The difficulty with this site is that it asks for two kinds of chemistry at once. One side is a greasy helical face (Phe26, Val29, Phe30, Ala31, with Leu37 nearby). Beside it run loops whose backbone polar groups need hydrogen-bonding partners, and Arg65 and Lys68 add positive charge. A binder has to cover the grease without burying polar groups unpaired. The target is a retropepsin domain-containing protein from an unclassified Rhizobacter, a relative of the retroviral aspartic proteases.

Target: MSSRLSFQIVQDRPLIEVEVKPSLVFQQVFANNAPHLVPSTKQLFLVDTGATFCVIDEGLVANWRLPKNNPVIVGSGTQISAAGWRYDLSLKLQDSQGGSWIHSLVPVATVKPGHFGAEVFAGIIGMDIIKQAVFHLDGPSGSCSLTW

The starting point was an antibody Fv, with residues numbered sequentially along each chain.

Starting VH and VL: VH: EVQLQQSGPELVQPGASVKISCKTSGYTFTNNTMHWVKQSHGKSLEWIGGILPSNGDTSYKQSFKDKATLTVDKSSSTAYMELNSLTSEDSAVYYCATQMFGYWGQGTLVTVSA VL: DILLTQSPAILSVSPGERVSFSCRASQSVSKFLHWFQQRINGSPRLLIEYANQLVSGIPSRFSGSGSGTDFTLTINSVESEDIADYYCQQFLNSPTTFGSGTKLEIK

Structure prediction before any mutation:
Amino acid sequence: MSSRLSFQIVQDRPLIEVEVKPSLVFQQVFANNAPHLVPSTKQLFLVDTGATFCVIDEGLVANWRLPKNNPVIVGSGTQISAAGWRYDLSLKLQDSQGGSWIHSLVPVATVKPGHFGAEVFAGIIGMDIIKQAVFHLDGPSGSCSLTW
Amino acid sequence: EVQLQQSGPELVQPGASVKISCKTSGYTFTNNTMHWVKQSHGKSLEWIGGILPSNGDTSYKQSFKDKATLTVDKSSSTAYMELNSLTSEDSAVYYCATQMFGYWGQGTLVTVSA
Amino acid sequence: DILLTQSPAILSVSPGERVSFSCRASQSVSKFLHWFQQRINGSPRLLIEYANQLVSGIPSRFSGSGSGTDFTLTINSVESEDIADYYCQQFLNSPTTFGSGTKLEIK
Repeated sequence: MSSRLSFQIVQDRPLIEVEVKPSLVFQQVFANNAPHLVPSTKQLFLVDTGATFCVIDEGLVANWRLPKNNPVIVGSGTQISAAGWRYDLSLKLQDSQGGSWIHSLVPVATVKPGHFGAEVFAGIIGMDIIKQAVFHLDGPSGSCSLTW
Repeated sequence: EVQLQQSGPELVQPGASVKISCKTSGYTFTNNTMHWVKQSHGKSLEWIGGILPSNGDTSYKQSFKDKATLTVDKSSSTAYMELNSLTSEDSAVYYCATQMFGYWGQGTLVTVSA
Repeated sequence: DILLTQSPAILSVSPGERVSFSCRASQSVSKFLHWFQQRINGSPRLLIEYANQLVSGIPSRFSGSGSGTDFTLTINSVESEDIADYYCQQFLNSPTTFGSGTKLEIK
């Protein structure tokens, strides 16, 4: 039996809602053993088969003061690469039908605030997640799915 | 620029209550736990509790559960702590602090007259 | 509750000297330990997070080391602005607790 998320192309992009939390391993430390105090944020993410790993706007999580992993340089097409940090996060991909796909420990690279400019999305789902599913994109209907 | 501005000093009588405010700016208030900390004169710091503004959920150190009440006003990005049934043992400086204690308010002195 | 014992209670040093602050936990806190500075009439200021990670904007003369139960904060060359109380804090076990503090004085 397979699981499925169904979502839409928005502004010519496959966008999906993602709930972001500290990784499951760090949640108890983060909340001083009070799990209901664990912060979260919900944002649209671009599903991007051209990205090797997931990326997020640092401003969304910087004040959570997570332990920093190795620094990274994130390239954006022909632009100068941006320096950032990697953080271990929990990513819950969600559709409007109540379906979800939880990844409780994902190393996510950050980019400086404002990197995505005027875009309606604030992060990227990369191939580290996408390759675990069948990604279907139907341009004429504007529908997308991830099946795993 | 992250800023936490606390309300001014309080001189109160035993048995009274006091409500301390912590007005914030420069970060996303709703997804950051706000902590409260007590420091008695010449002594170390003691955690009172925390509140997550997005849902209002709280956690308290056991010794403060009947002493302190934490609330927030999301529209003004302001956190509050109310201390009830004050005694001379409650005389201290009280701080608000952000997630993982990264930023602190300037402190609020509460003096309970003998 | 995890007890954090800081020693000595007072450190007196001359400007330019290297100084080390000790923090010992009553049980392992892994790397979940912060160091704070509190100047007279000031609020605590985070210096070192996760035992050894220097906070952005803190001078590089500050460093932290250790894990488990024994932790050290070091100032490589003390300056007059470093006159303050220094506290460690563990956040592995609820409730989060702070050490007894060490006062730094300049001779």

Every structure and every change in binding described here was computed by a prediction model, not measured in the lab.

In the starting model, VH Leu52 covered target Leu37, VL Phe32 covered Phe26 and Val29, and VL Glu49 formed a salt bridge with Arg65. Each trial below is compared with the parent, meaning the best design up to that point.

Trial 1 combined VH M100R, VH Y103Q and VL S94K. Met100 had packed against target Phe30 and Arg65, Tyr103 lightly touched Asn63 and Arg65, and the Ser94 side chain hydrogen-bonded to the backbone of Asn32. The set was predicted to be strongly deleterious, and the model could not place the new side chains reliably. One likely contributor is charge, since Arg100 would bring a second positive group towards Arg65. The parent was unchanged.

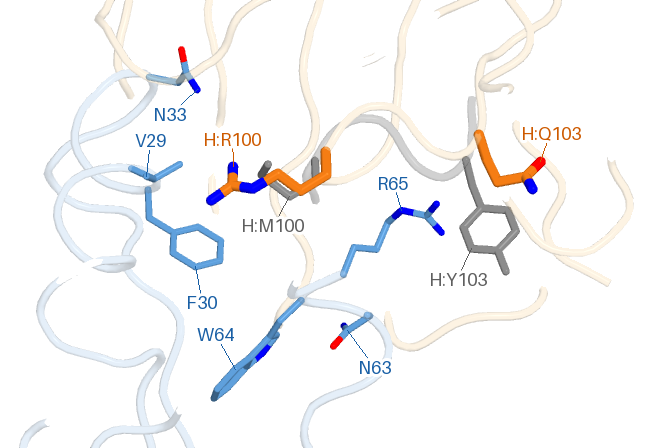
VH M100R and Y103Q, with the old side chains in gray, the new ones in orange, and target Val29, Phe30, Asn33, Asn63, Trp64 and Arg65 in blue. These views use one predicted model apiece and draw its polar contacts as dashes; the text counts only contacts that most of the models share.

Trial 2 took the same parent and introduced VH G102Y, VL Y50L and VL S94F. Gly102 made only slight contact with Arg65, while Tyr50 hydrogen-bonded through its side chain to the Arg65 backbone and packed on Leu66 and Pro67. This too was predicted to be strongly deleterious, again without a dependable pose. Leucine has no polar group to replace the tyrosine's hydrogen bond, which may be part of the reason. Nothing was carried forward.

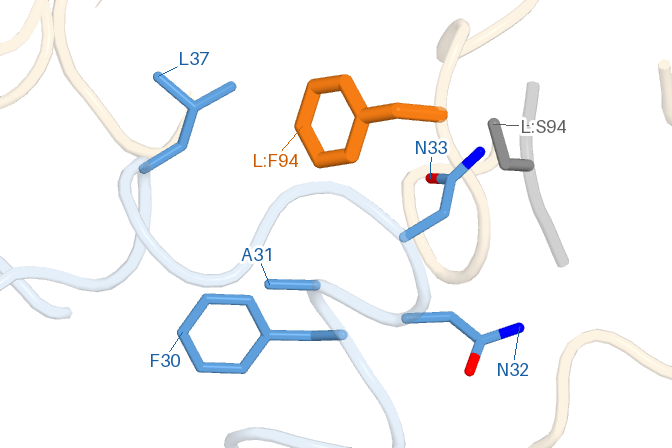
VL S94F near target Phe30, Ala31, Asn32, Asn33 and Leu37.

Trial 3 was a single mutation, VH Q99S. Gln99 had packed on target Phe30 and Trp64. In this parent the change was predicted to be deleterious. Ser99 only grazed Asn63 and Arg65, although VL Leu46 and Tyr50 now packed on Arg65. The shorter side chain probably gave up more contact than those gains repaid. Gln99 stayed.

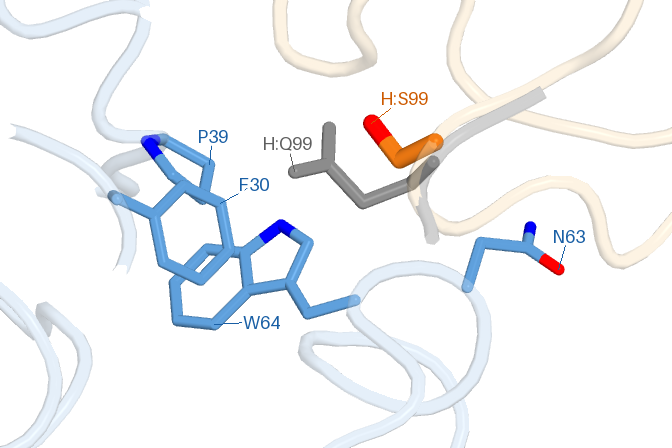
VH Q99S near target Phe30, Pro39, Asn63 and Trp64.

Trial 4 brought together VH T33I, VH D57N and VL F32W. The Thr33 side chain had hydrogen-bonded to the Leu37 backbone, Asp57 had packed on His36, and Phe32 on Phe26 and Val29. The trio was predicted to be beneficial, and all three became part of the parent. Ile33 now packed on Ala31 and Leu37, Asn57 kept its packing and added a side-chain hydrogen bond to the His36 backbone, and Trp32 covered the same two residues as before. Isoleucine plausibly suits the greasy surface, but the trial cannot divide the credit.

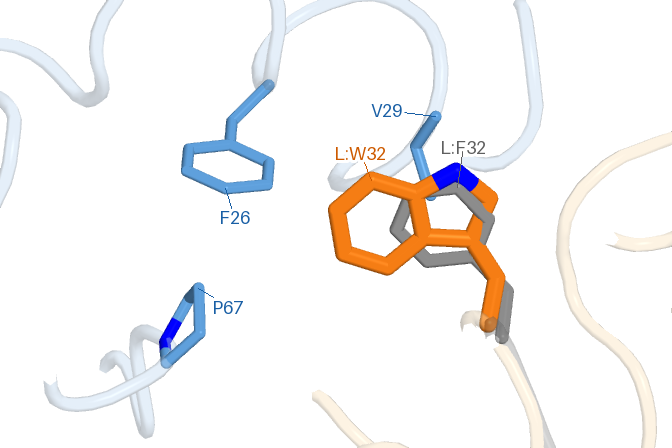
VL F32W near target Phe26, Val29 and Pro67.

Trial 5 paired VH G102S with VH Y103I. Both original residues made only light contact with Arg65. The pair was predicted to be deleterious and was dropped. Ser102 packed on Arg65, while Ile103 had no lasting contact with the target. Those small shifts do not really explain the loss.

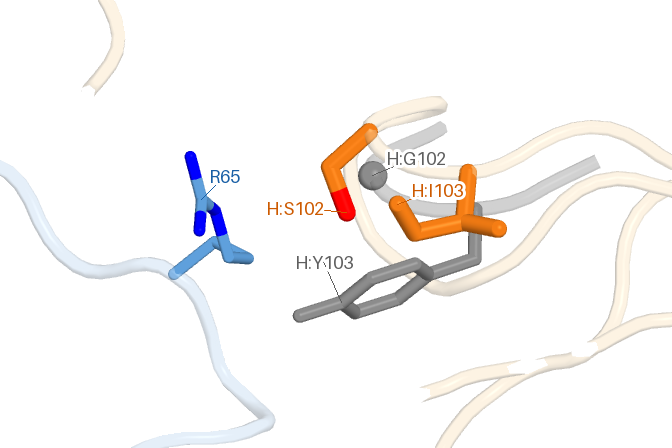
VH G102S and Y103I near target Arg65.

Trial 6 returned to VH Q99S, now in the parent carrying Ile33, Asn57 and Trp32. Gln99 again packed on Phe30 and Trp64. This time the mutation was predicted to be beneficial, and Ser99 was kept. It held on to Phe30 but lost Trp64, so the contacts alone don't show why. The reversal suggests that the value of this position depends on its surroundings.

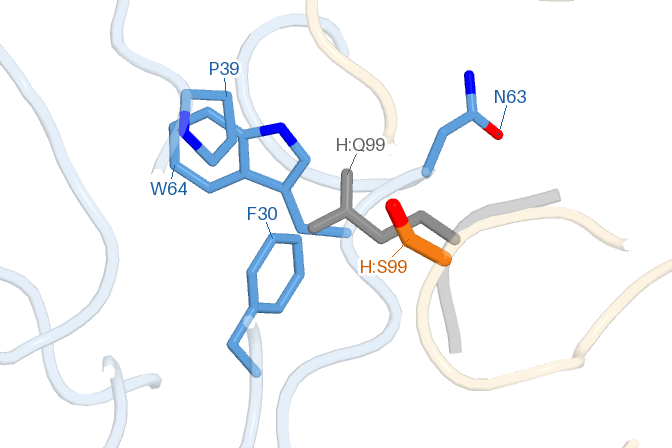
VH Q99S near target Phe30, Pro39, Asn63 and Trp64, in the parent of trial 6.

Trial 7 tested VH G50Y with VL F91V. Gly50 lightly touched Leu37, and Phe91 packed on Val29. The pair was predicted to be strongly deleterious, with no trustworthy placement for either residue. A large tyrosine replacing a glycine may simply have been too bulky there. The parent stood.

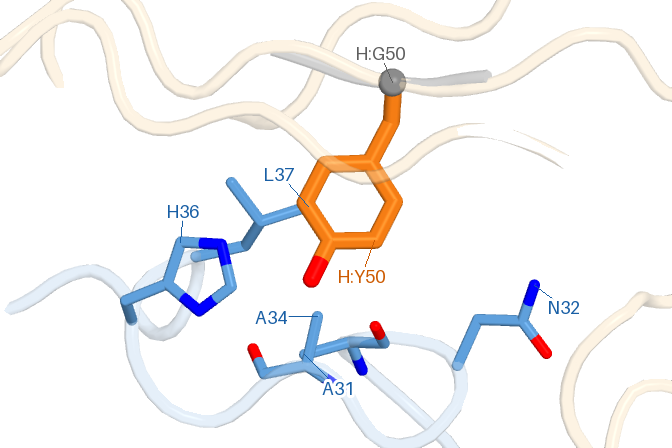
VH G50Y laid onto the parent's pose, near target Ala31, Asn32, Ala34, His36 and Leu37.

Trial 8 combined VH N57D, VH M100Q and VL W32L. Asn57 had bonded to the His36 backbone and packed on that residue, Met100 packed on Phe26, Phe30 and Arg65, and Trp32 on Phe26, Val29 and Pro67. The combination was predicted to be deleterious and was not kept. Asp57 retained only the packing, Gln100 lost Phe26, and Leu32 kept only Val29. VH Asn55 also lost its side-chain bond to the His36 backbone. Reduced cover over the greasy surface is a reasonable explanation.

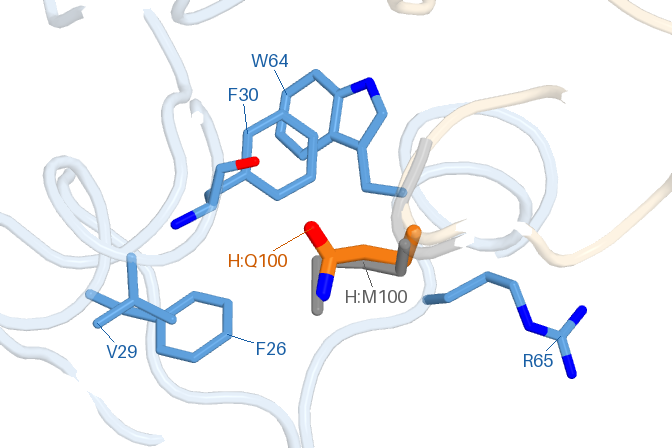
VH M100Q near target Phe26, Val29, Phe30, Trp64 and Arg65.

Trial 9 put glycine at two lightly used positions, VH Y27G and VL N93G. Tyr27 had brushed Asn63, and Asn93 had brushed Asn32 and Asn33. The pair was predicted to be beneficial, and both glycines joined the parent. Gly27 touched nothing steadily, while Gly93 formed a backbone hydrogen bond with target Asn32. Elsewhere, the VH Asn31 side chain bonded to the Ser40 backbone, and Ser99 bonded to the Asn63 backbone through its side chain and to Arg65 through its own backbone. Ser99 gave up Phe30, and VL Tyr50 gave up Leu66. The added hydrogen bonds may account for the gain, though neither glycine was tested alone.

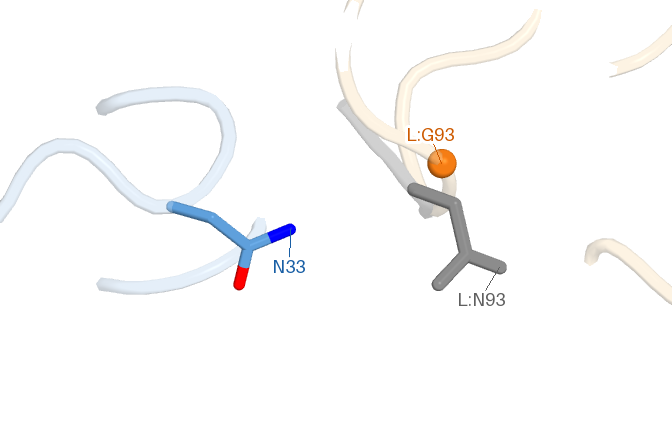
VL N93G near target Asn33.

Trial 10 made VH N55S, N57S and M100Y together. Both asparagine side chains had bonded to the His36 backbone, and Met100 packed on Phe30 and Arg65. The result was predicted to be strongly deleterious, so the parent held. Ser55 lost contact, Ser57 kept only its packing on His36, and Tyr100 kept only Phe30. VH Asn31 lost its bond to Ser40, Ile33 its packing on Ala31, and VL Phe91 its backbone bond to target Asn32, while VL Tyr50 regained Leu66. Serine is shorter than asparagine and probably could not reach the same partner.

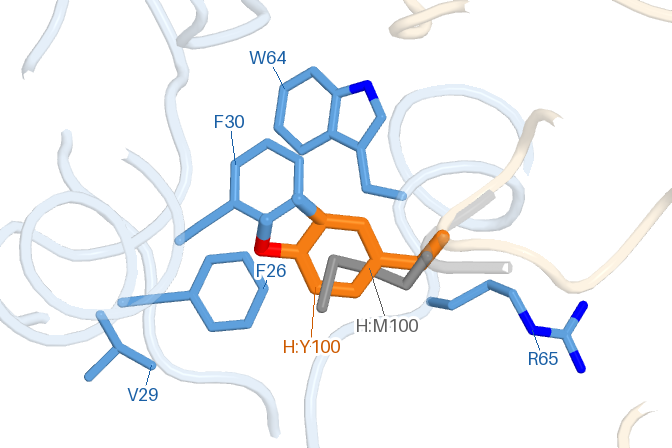
VH M100Y near target Phe26, Val29, Phe30, Trp64 and Arg65.

Trial 11 joined VH T28Y and VH G102E. Thr28 barely met Asn63, and Gly102 barely met Arg65. Together they were predicted to be strongly deleterious and were rejected, even though Tyr28 packed on Asn63 and Glu102 on Arg65. VH Ser59 and Met100 also gained contacts. However, VH Asn31 lost its bonds to Ser40 and Trp64, and Ile33 lost Ala31. The new local contacts apparently did not pay for those losses.

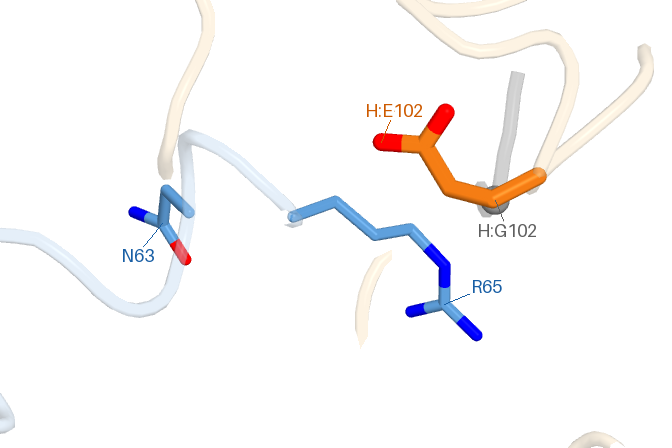
VH G102E near target Asn63 and Arg65.

Trial 12 was VH S99A alone. The Ser99 side chain had bonded to the Asn63 backbone and to Arg65, with a further backbone bond to Arg65. The mutation was predicted to be neutral, and the parent kept its serine. Ala99 packed on Asn63 and retained the backbone bond, while VL Tyr50 regained Leu66. The serine hydroxyl therefore seems to add little overall.

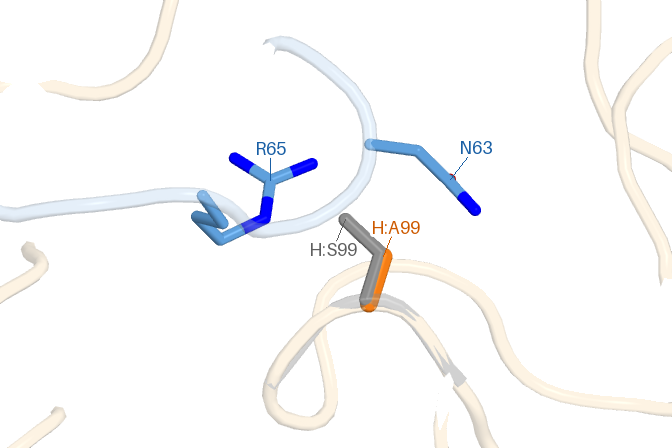
VH S99A near target Asn63 and Arg65.

Trial 13 was also a single mutation, VH L52F. Leu52 had packed on Leu37 and Pro39. The larger ring was predicted to be strongly deleterious, although Phe52 touched Val38 as well as both of those residues and VL Gln53 packed on Lys68. VH Ser59 lost Leu37, and VL Phe91 lost its backbone bond to target Asn32. The extra size probably disturbed neighboring contacts. Leu52 remained.

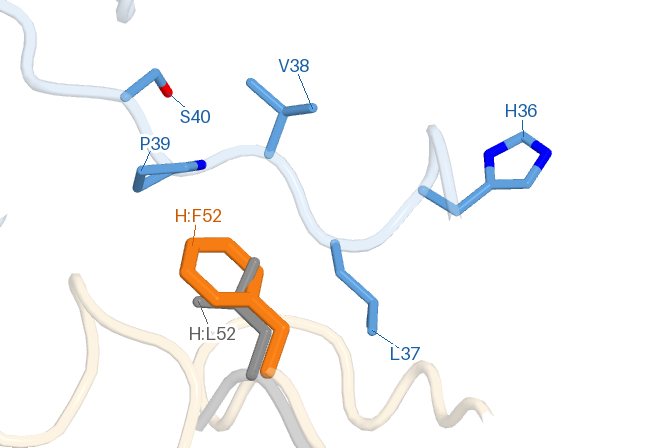
VH L52F near target His36, Leu37, Val38, Pro39 and Ser40.

Trial 14 changed three VL residues with Q53W, P95Y and T96L. The Gln53 side chain had bonded to the Lys68 backbone, Pro95 lightly touched target Asn32, and Thr96 packed on Asn32 and bonded to it through its backbone. The set was predicted to be strongly deleterious and was discarded. Trp53 packed on Lys68 and Trp85, but Tyr95 and Leu96 found no steady contact. VH Asn32 lost its bond to the Asn63 backbone, VH Ile33 lost Ala31, and VL Phe91 lost its bond to target Asn32. The bulkier side chains probably fitted poorly, but their effects cannot be separated.

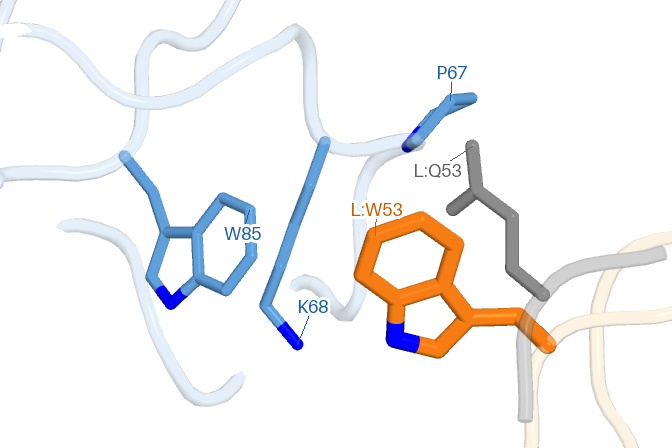
VL Q53W near target Pro67, Lys68 and Trp85.

The best design was therefore the parent set in trial 9, carrying VH Y27G, T33I, D57N and Q99S with VL F32W and N93G. Compared with the start, it was predicted to be strongly beneficial.

Final VH and VL: VH: EVQLQQSGPELVQPGASVKISCKTSGGTFTNNIMHWVKQSHGKSLEWIGGILPSNGNTSYKQSFKDKATLTVDKSSSTAYMELNSLTSEDSAVYYCATSMFGYWGQGTLVTVSA VL: DILLTQSPAILSVSPGERVSFSCRASQSVSKWLHWFQQRINGSPRLLIEYANQLVSGIPSRFSGSGSGTDFTLTINSVESEDIADYYCQQFLGSPTTFGSGTKLEIK

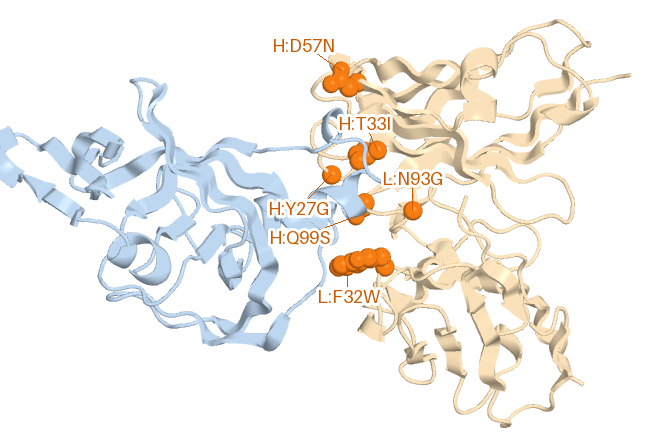
The whole final complex, with the target in pale blue, the binder in pale orange, and the side chains that differ from the start as orange spheres.

For this target, the predictions favor a greasy center with well-paired polar contacts around it. VH52 wants leucine, and the single change to phenylalanine argues against more bulk. Isoleucine at VH33 and tryptophan at VL32 fit the hydrophobic surface, though both arrived in a group. VH100 is best left as methionine, since arginine, glutamine and tyrosine all appeared in losing sets. VH55 and VH57 favor asparagine, whose side chains can pair with the His36 backbone. VH99 can be small, with serine and alanine about equal in the later parent, but serine lost to glutamine in the original one. On VL, Tyr50 and Glu49 both engage Arg65, although Glu49 was never varied, and Gly93, Ser94 and Thr96 sit along target Asn32 and Asn33. The things to avoid are added positive charge near Arg65, large residues in place of VH Gly50 or Gly102, and any new contact that costs the hydrogen bonds of VH Asn31 or VL Phe91. Most of these warnings come from combined mutations, so they are best treated as leads to test one at a time.